# A helical minibinder on a Bacillota endonuclease domain

The starting design was a helical minibinder of 64 residues, modelled against an endonuclease domain-containing protein from Bacillota. The target sequence may represent a single domain of that protein. Every structure and every effect on binding described here was predicted by computation, and none was measured.

Target sequence: MSISYQGDLIPRAKQLRKEATLQENHLWYDFLKNYPVRFQRQKTIGPYIADFYCHKAKLVVELDGEQHFFEEGEQHDKKRTEYLNSYGLRVLRFANADVAKHFEGVCITIDRKVREALPDTPKVFD

Starting binder sequence: SEEEYIEEAVKLLRASAPKYEVKKVLEKARGEDFEKILEEIKRRMKDSPIANFIVRNAVKEILQ

Here is the predicted structure of the unmutated complex.
């Protein structure tokens, strides 16, 4: 039985989950919650739970961890995207690192995608 | 001082810090000329569209 220290020896998967939760909260509380077109968190769509969903724009926003860069993660993402597309939904994906390091660009991209679907969206940036 | 609050808020905004951290600095700044502080932050952050959004919503939370 291995001896482990709290925080020092937490399995890699658990560390990635904590980072994903942090970046999901960052995007929600610092942008999407106050966005003038309504987003929902953790929206169930068929067998999947979307991180963020805007019904009016038919837009799903997903945050992906490092494991999505492996071949198995890519196949799962492809199946997930195909399913969501079959419902007429557009899927916009960001790495968690993008939210952490390029937050403004993420927000601008989301706003642009919403405006493509909803040209009358109230101005957010100015 | 007013300048210290302005500099800390700008530093947080340029680092893309969470809104709640910006809010904590602005809450302390309420004891100063708050409108002057907010105008100066807006001026220094005019090159960052998200900064205005963050500050506006942080102030809304402070005042409600």
């Amino acid at each position: 039985m291995s001896i482990s220290y709290q925080g020092d020896l937490i399995p890699r998967a658990k560390q990635l989950r904590k980072e994903a939760t942090l970046q999901e909260n960052h995007l929600w509380y610092d942008f999407l919650k106050n966005y003038p077109v309504r987003f929902q968190r953790q929206k169930t769509i068929g067998p999947y739970i979307a991180d963020f969903y805007c019904h009016k724009a038919k837009l799903v926003v997903e945050l992906d961890g490092e494991q999505h860069f492996f071949e198995e993660g890519e196949q799962h993402d492809k199946k997930r995207t195909e399913y969501l597309n079959s419902y007429g939904l557009r899927v916009l994906r960001f790495a968690n690192a993008d939210v952490a390091k390029h937050f403004e660009g993420v927000c601008i991209t989301i706003d642009r995608k919403v405006r493509e679907a909803l040209p009358d969206t109230p101005k957010v940036f100015d | 001082s007013e300048e210290e609050y302005i500099e800390e808020a700008v530093k947080l905004l340029r680092a893309s810090a969470p809104k709640y951290e910006v809010k904590k600095v602005l809450e302390k700044a309420r004891g100063e000329d708050f409108e002057k502080i907010l105008e100066e932050i807006k001026r220094r952050m005019k090159d960052s569209p998200i900064a205005n959004f963050i500050v506006r919503n942080a102030v809304k939370e402070i005042l409600q």

The binder presented mainly its fourth helix and the loop leading into it. Binder I50, at the start of that helix, sat among target F31, F103, E104, C107 and F125. Target E104 also formed hydrogen bonds with binder S48 and the backbone of I50, while the intervening P49 rested against target E104 and F125.

Farther along the helix, binder F53 lay against target F31, N34 and V124. Binder I54 met target D30, binder N57 met target N34, and binder R56 hydrogen-bonded to the backbone of target V124. From the second helix, binder K19 made hydrogen bonds to target N34, to the backbone of target Y29 and, through its own backbone, to target D30.

Each candidate was made from the parent sequence, meaning the best design up to that point. All mutations were in the binder.

## The loop beside target E104 and its neighbours

The first candidate, S48→G/R56→I, was predicted to destabilize the complex greatly. It could not be placed reliably on the target, so its contacts were unknown. Glycine lacks the hydroxyl that had bonded to target E104, and an isoleucine side chain cannot donate a hydrogen bond to the backbone of target V124. Either loss could have contributed.

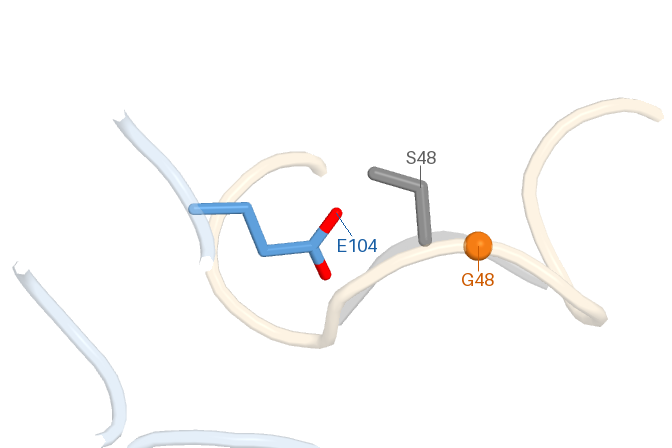
S48→G beside target E104, with the variant laid onto the parent's pose, the old side chain in gray, the new residue in orange and the target in blue. Each close-up shows one of several predicted models, with close polar atoms joined by dashes; the description keeps to bonds found in a majority of the models.

With S48→A/I54→M, predicted affinity decreased sharply. Alanine only grazed target E104, and the hydrogen bonds to that glutamate from binder position 48 and the I50 backbone both disappeared. Methionine still lay against target D30, and binder R56 gained a salt bridge to target D126. The missing hydroxyl was a plausible cause, although this pair did not separate the two mutations.

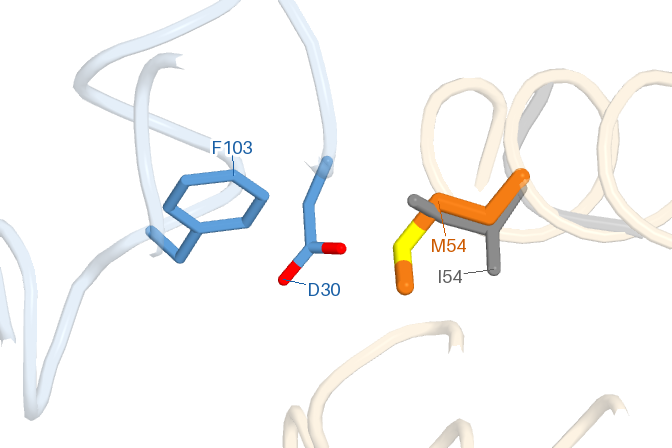
I54→M, shown with target D30 and F103.

S48→N, made alone, was disfavored by the calculation. Although asparagine can form hydrogen bonds, it made only glancing contact with target E104, and the backbone bond from binder I50 was lost again. Polarity was apparently not enough: the short reach of serine may have let both the loop and the helix approach the glutamate closely.

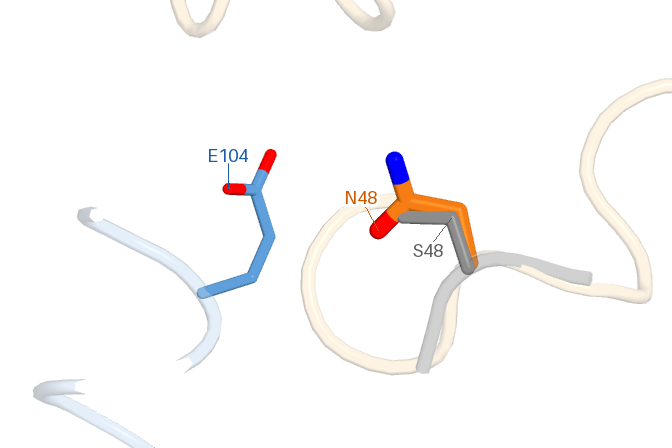
S48→N next to target E104.

The pair S16→G/N52→Q left predicted affinity essentially unchanged and was not carried forward. Binder S16, in the first helix, had brushed target H26 and F103, and glycine kept only the light contact with H26. In the fourth helix, glutamine gave up the faint contact of N52 with target D126. The bond from the binder's I50 backbone to target E104 also vanished, as did the packing of binder I54 against target D30. Loss of that backbone bond was therefore unlikely to explain the results at position 48 by itself.

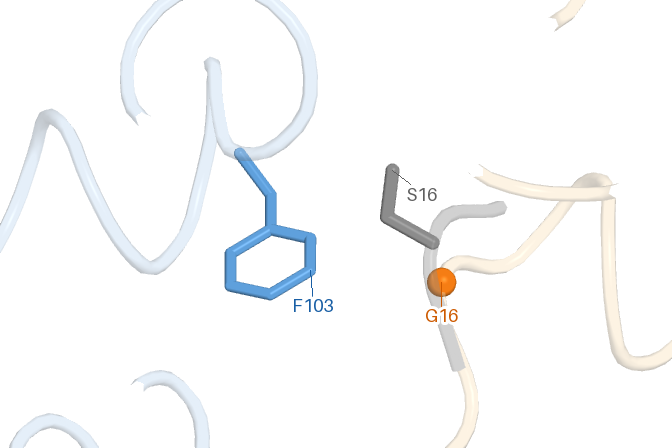
S16→G, shown with target F103.

## The start of the fourth helix

S16→I/I50→M was expected to be a much weaker binder. No dependable arrangement of the complex emerged. Methionine replaced a compact, branched side chain with a longer, flexible one among the target's aromatic rings, while isoleucine added bulk near target H26 and F103. The penalty could not be assigned to either mutation.

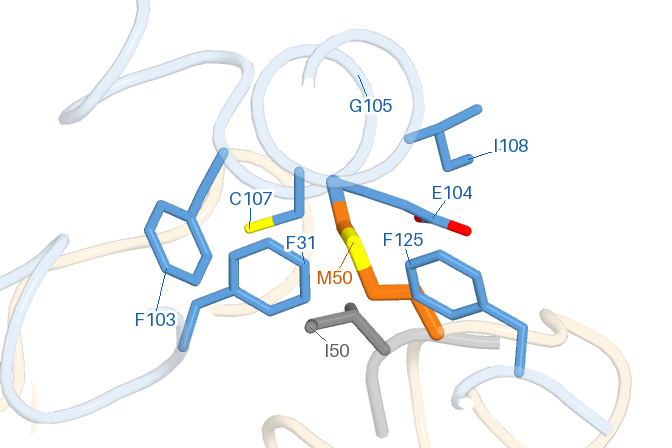
I50→M among target F31, F103, E104, G105, C107, I108 and F125.

On its own, I54→M was predicted to impair binding. Methionine lay against target D30 as isoleucine had, and binder R56 again gained a salt bridge to target D126, so the contacts did not explain the decline. The penalty was smaller than for S48→A/I54→M, which suggested that the alanine had added a cost of its own.

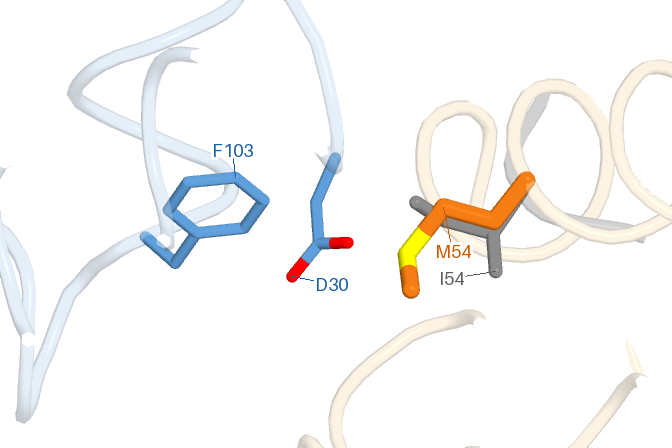
I54→M beside target D30 and F103.

The calculation strongly disfavored I50→F. Phenylalanine touched the same target residues as isoleucine, namely F31, F103, E104, C107 and F125, but the backbone hydrogen bond to E104 was gone. Since that bond had been lost before at little cost, shape was the likelier explanation. A broad, rigid ring may have fitted poorly where a smaller branched chain had sat, even with the same neighbours.

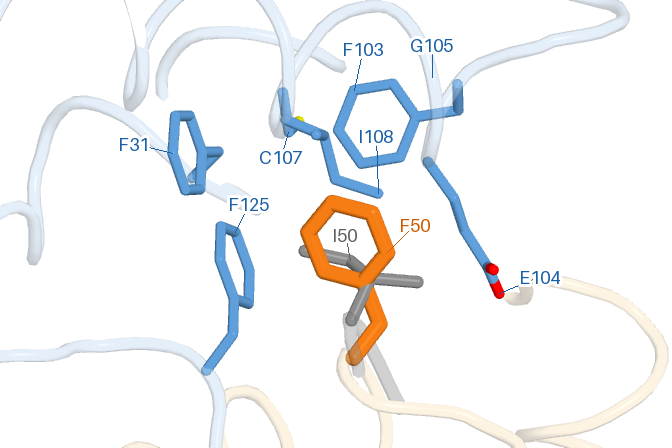
I50→F, surrounded by target residues including F31, F103, E104, C107 and F125.

P49→R was predicted to stabilize the complex, and this candidate became the parent sequence. Proline had rested against target E104 and F125. Arginine kept the contact with F125, reached target I108 and formed a backbone hydrogen bond to target E104. Proline has no backbone NH, so replacing it supplied a donor just where the glutamate could accept one. The gain probably came from this bond, perhaps helped by the long aliphatic stem of arginine lying on a nonpolar surface.

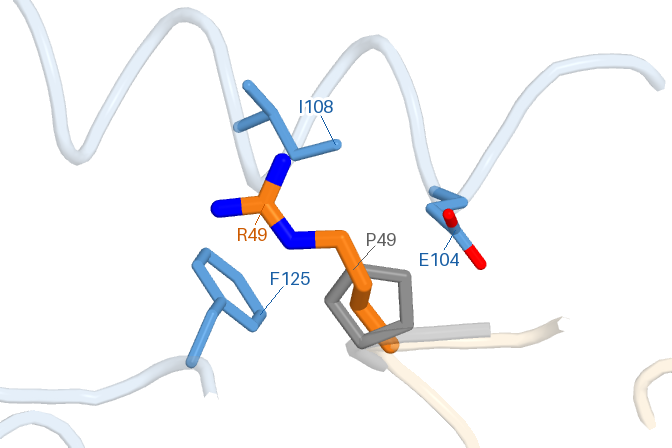
P49→R with target E104, I108 and F125.

## The polar edge at target D30 and N34

Predicted affinity increased with P18→S/K19→T, and both mutations joined R49 in the parent sequence. Serine, like the loop proline before it, only skimmed target D30. Threonine kept the backbone hydrogen bond to D30 and exchanged the lysine's bond to target N34 for a side-chain bond to D30. Binder A17 also settled against target F103, while binder I54 eased away from target D30. Holding the aspartate through both backbone and hydroxyl was a plausible benefit, but removing proline may also have let the loop adjust, and neither mutation was tested alone.

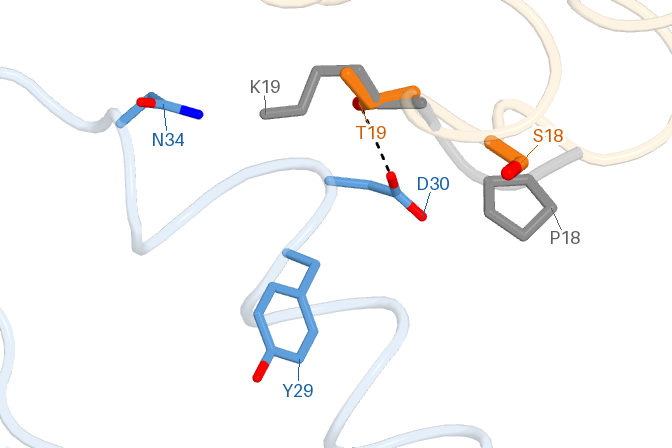
P18→S/K19→T, shown with target Y29, D30 and N34.

The candidate S18→D/N57→H was predicted to impair binding severely. The new aspartate brought a negative charge close to target D30, where serine had been neutral. Histidine, in the fourth helix, lay against target N34 much as asparagine had. Repulsion between the carboxylates was the more evident explanation, though a cost from histidine could not be excluded.

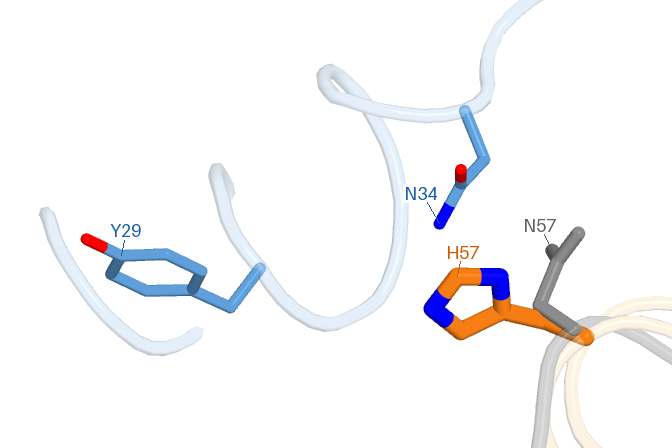
N57→H near target Y29 and N34.

## The aromatic patch and its acidic flanks

For S48→D, the calculation gave a large decrease in affinity. The parent's serine had hydrogen-bonded to target E104, whereas the variant had no well-defined bound position. Aspartate replaced a donor with a negatively charged acceptor, which would be expected to repel the glutamate. That could explain why it fared worse than the similarly sized, neutral asparagine had in an earlier parent.

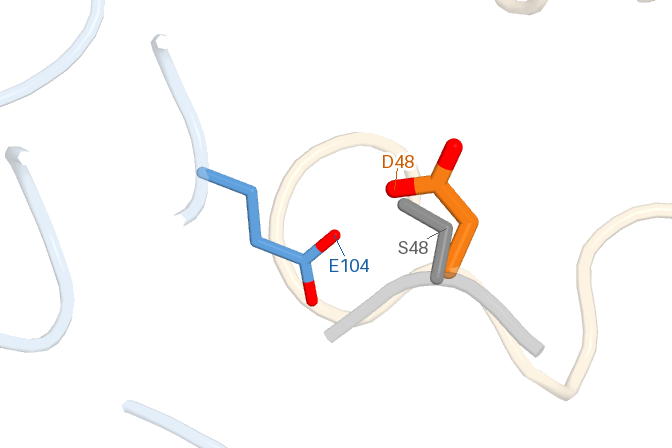
S48→D beside target E104.

I54→H was strongly disfavored by the calculation. In this parent, isoleucine made only light contact with target D30 and F103, yet the variant could not be positioned with confidence. Those slight contacts did not account for so large an effect. Taken with the methionine result, it suggested that isoleucine helped shape the binder locally or occupied a space with little tolerance for other side chains.

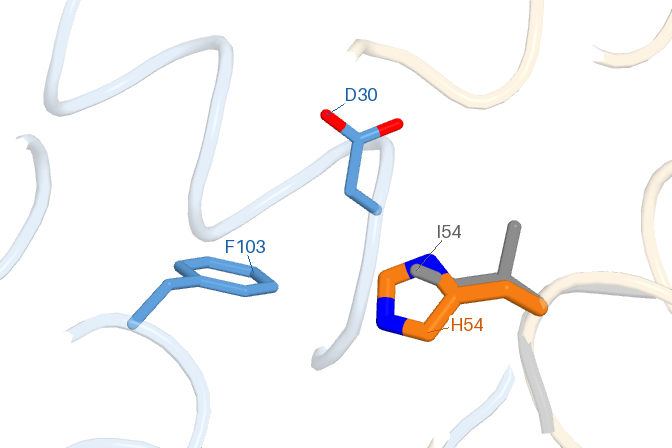
I54→H, shown with target D30 and F103.

R49→K/R56→K was expected to bind about as well as the parent sequence, which was retained. Lysine at position 49 kept the backbone bond to target E104 and the contact with target F125, but not that with target I108. Lysine at position 56 lost both the bond to the target V124 backbone and the salt bridge to target D126 present in this parent. Binder I50 also lost its packing against target F125. This tolerance fitted the idea that the gain at position 49 owed more to the backbone NH than to arginine itself.

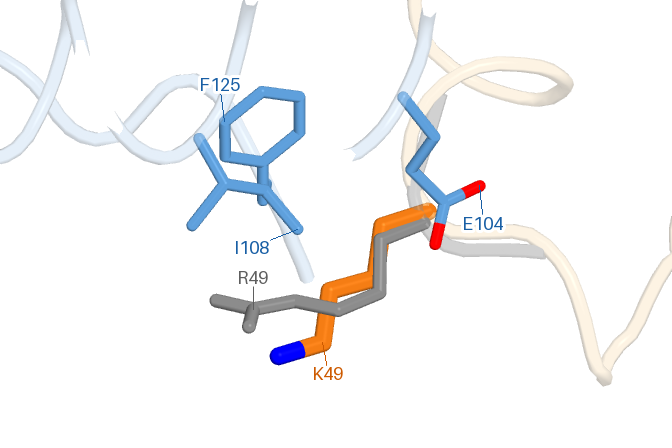
R49→K with target E104, I108 and F125.

I50→H was predicted to destabilize the complex markedly. Isoleucine had nestled among target F31, F103, C107 and F125 while bonding to target E104 through its backbone, but histidine yielded no trustworthy binding geometry. A polar ring is costly to bury without hydrogen-bonding partners, and it may also have shared the shape problem inferred for phenylalanine.

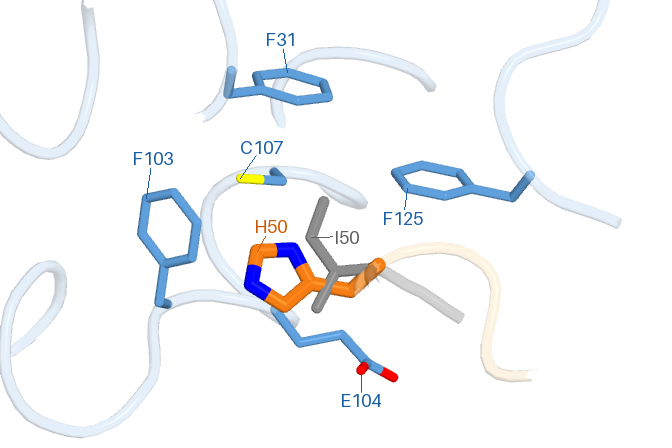
I50→H, laid onto the parent's pose, among target F31, F103, E104, C107 and F125.

Predicted affinity fell steeply for S48→D/I54→L. The placement of the binder was too uncertain for new contacts to be read. The aspartate alone had already produced a similar result when it replaced the serine bonded to target E104. This candidate therefore revealed little about leucine at the lightly contacting position near target D30 and F103.

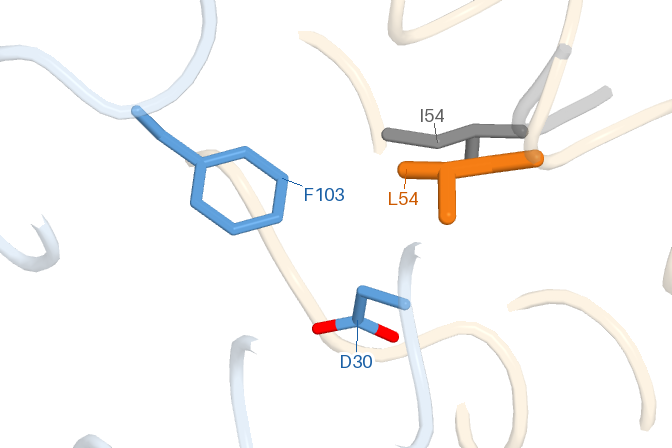
I54→L beside target D30 and F103.

## The surface around target D30 and F31

F53→Y was neither favored nor disfavored by the calculation, and the parent kept phenylalanine. Tyrosine preserved the ring contacts with target F31 and V124, lost the one with target N34, and added hydrogen bonds to the backbone of target F31 and Y35. The new bonds may only have repaid the cost of taking the hydroxyl out of water.

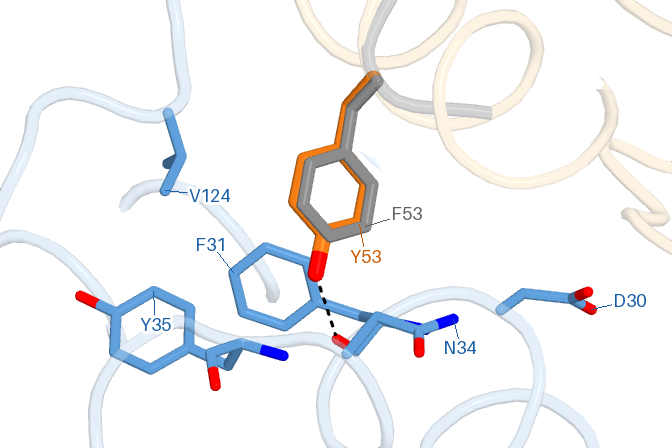
F53→Y with target D30, F31, N34, Y35 and V124.

The combination S16→E/S18→D was expected to be a far weaker binder. The two serines had lightly touched target H26 and D30, respectively, and the variant found no convincing position on the target. Adding two carboxylates near an acidic residue probably introduced repulsion, as seen earlier between binder D18 and target D30. Neither mutation was examined singly, however.

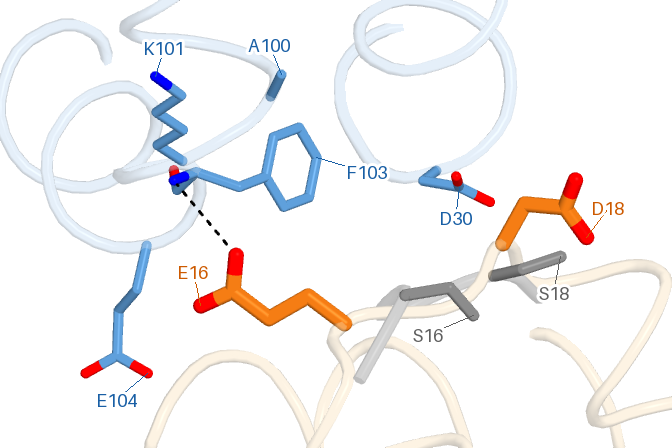
S16→E/S18→D, shown with target D30, A100, K101, F103 and E104.

F53→P was predicted to impair binding greatly. No reliable model of the bound state was obtained. Proline removed the ring that had covered target F31, N34 and V124, and it placed a residue without a backbone NH within the fourth helix. Lost packing and a distorted helix were both reasonable explanations.

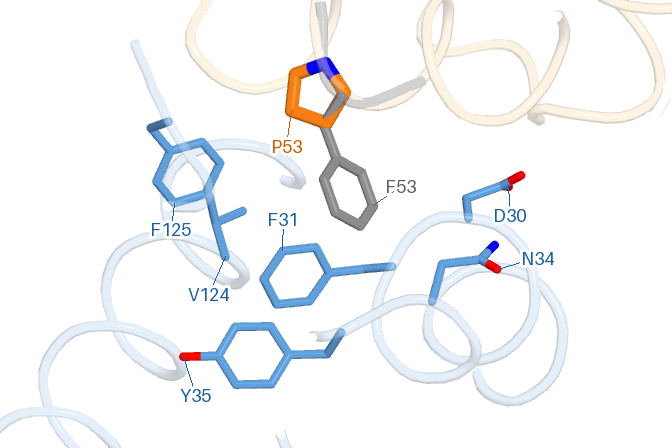
F53→P, laid onto the parent's pose, with target D30, F31, N34, Y35, V124 and F125.

## The interface as a whole

The best design carried P18→S/K19→T/P49→R. It was expected to be a stronger binder than the starting design, and its interface was modelled with confidence. It retained the central contacts of binder S48, I50 and F53, while target D126 received a hydrogen bond from binder N52 and a salt bridge from binder R56.

Final binder sequence: SEEEYIEEAVKLLRASASTYEVKKVLEKARGEDFEKILEEIKRRMKDSRIANFIVRNAVKEILQ

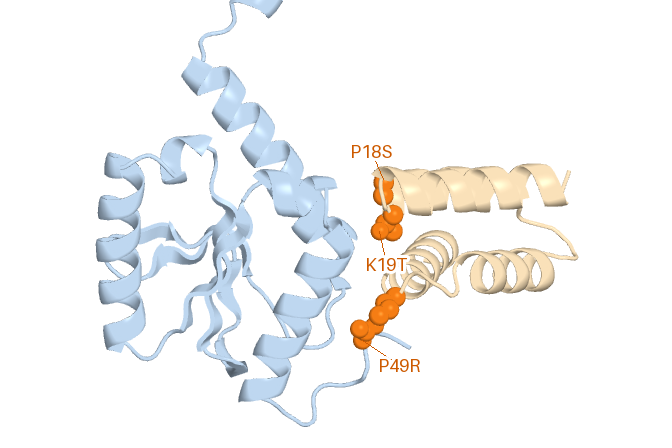
The whole final complex, with the target in pale blue, the binder in pale orange and the side chains changed by P18→S/K19→T/P49→R as orange spheres.

The predictions favored a closely fitted nonpolar centre flanked by hydrogen-bond donors for target E104 and D30. At the centre, they preferred isoleucine at binder position 50 and accepted either phenylalanine or tyrosine at 53. They also preferred isoleucine to methionine or histidine at 54, despite its modest contacts. Target E104 was best served by serine at binder position 48 and a residue with a backbone NH at 49, where arginine and lysine both appeared suitable. Beside target D30, serine at binder position 18 and threonine at 19 were favored as a pair. The peripheral contacts of binder positions 52 and 56 seemed more dispensable.

The calculations disfavored aspartate or asparagine at binder position 48, the rings of phenylalanine or histidine at 50, and proline at 53. On the less direct evidence of paired mutations, they also argued against acidic side chains around binder positions 16 and 18, near target D30.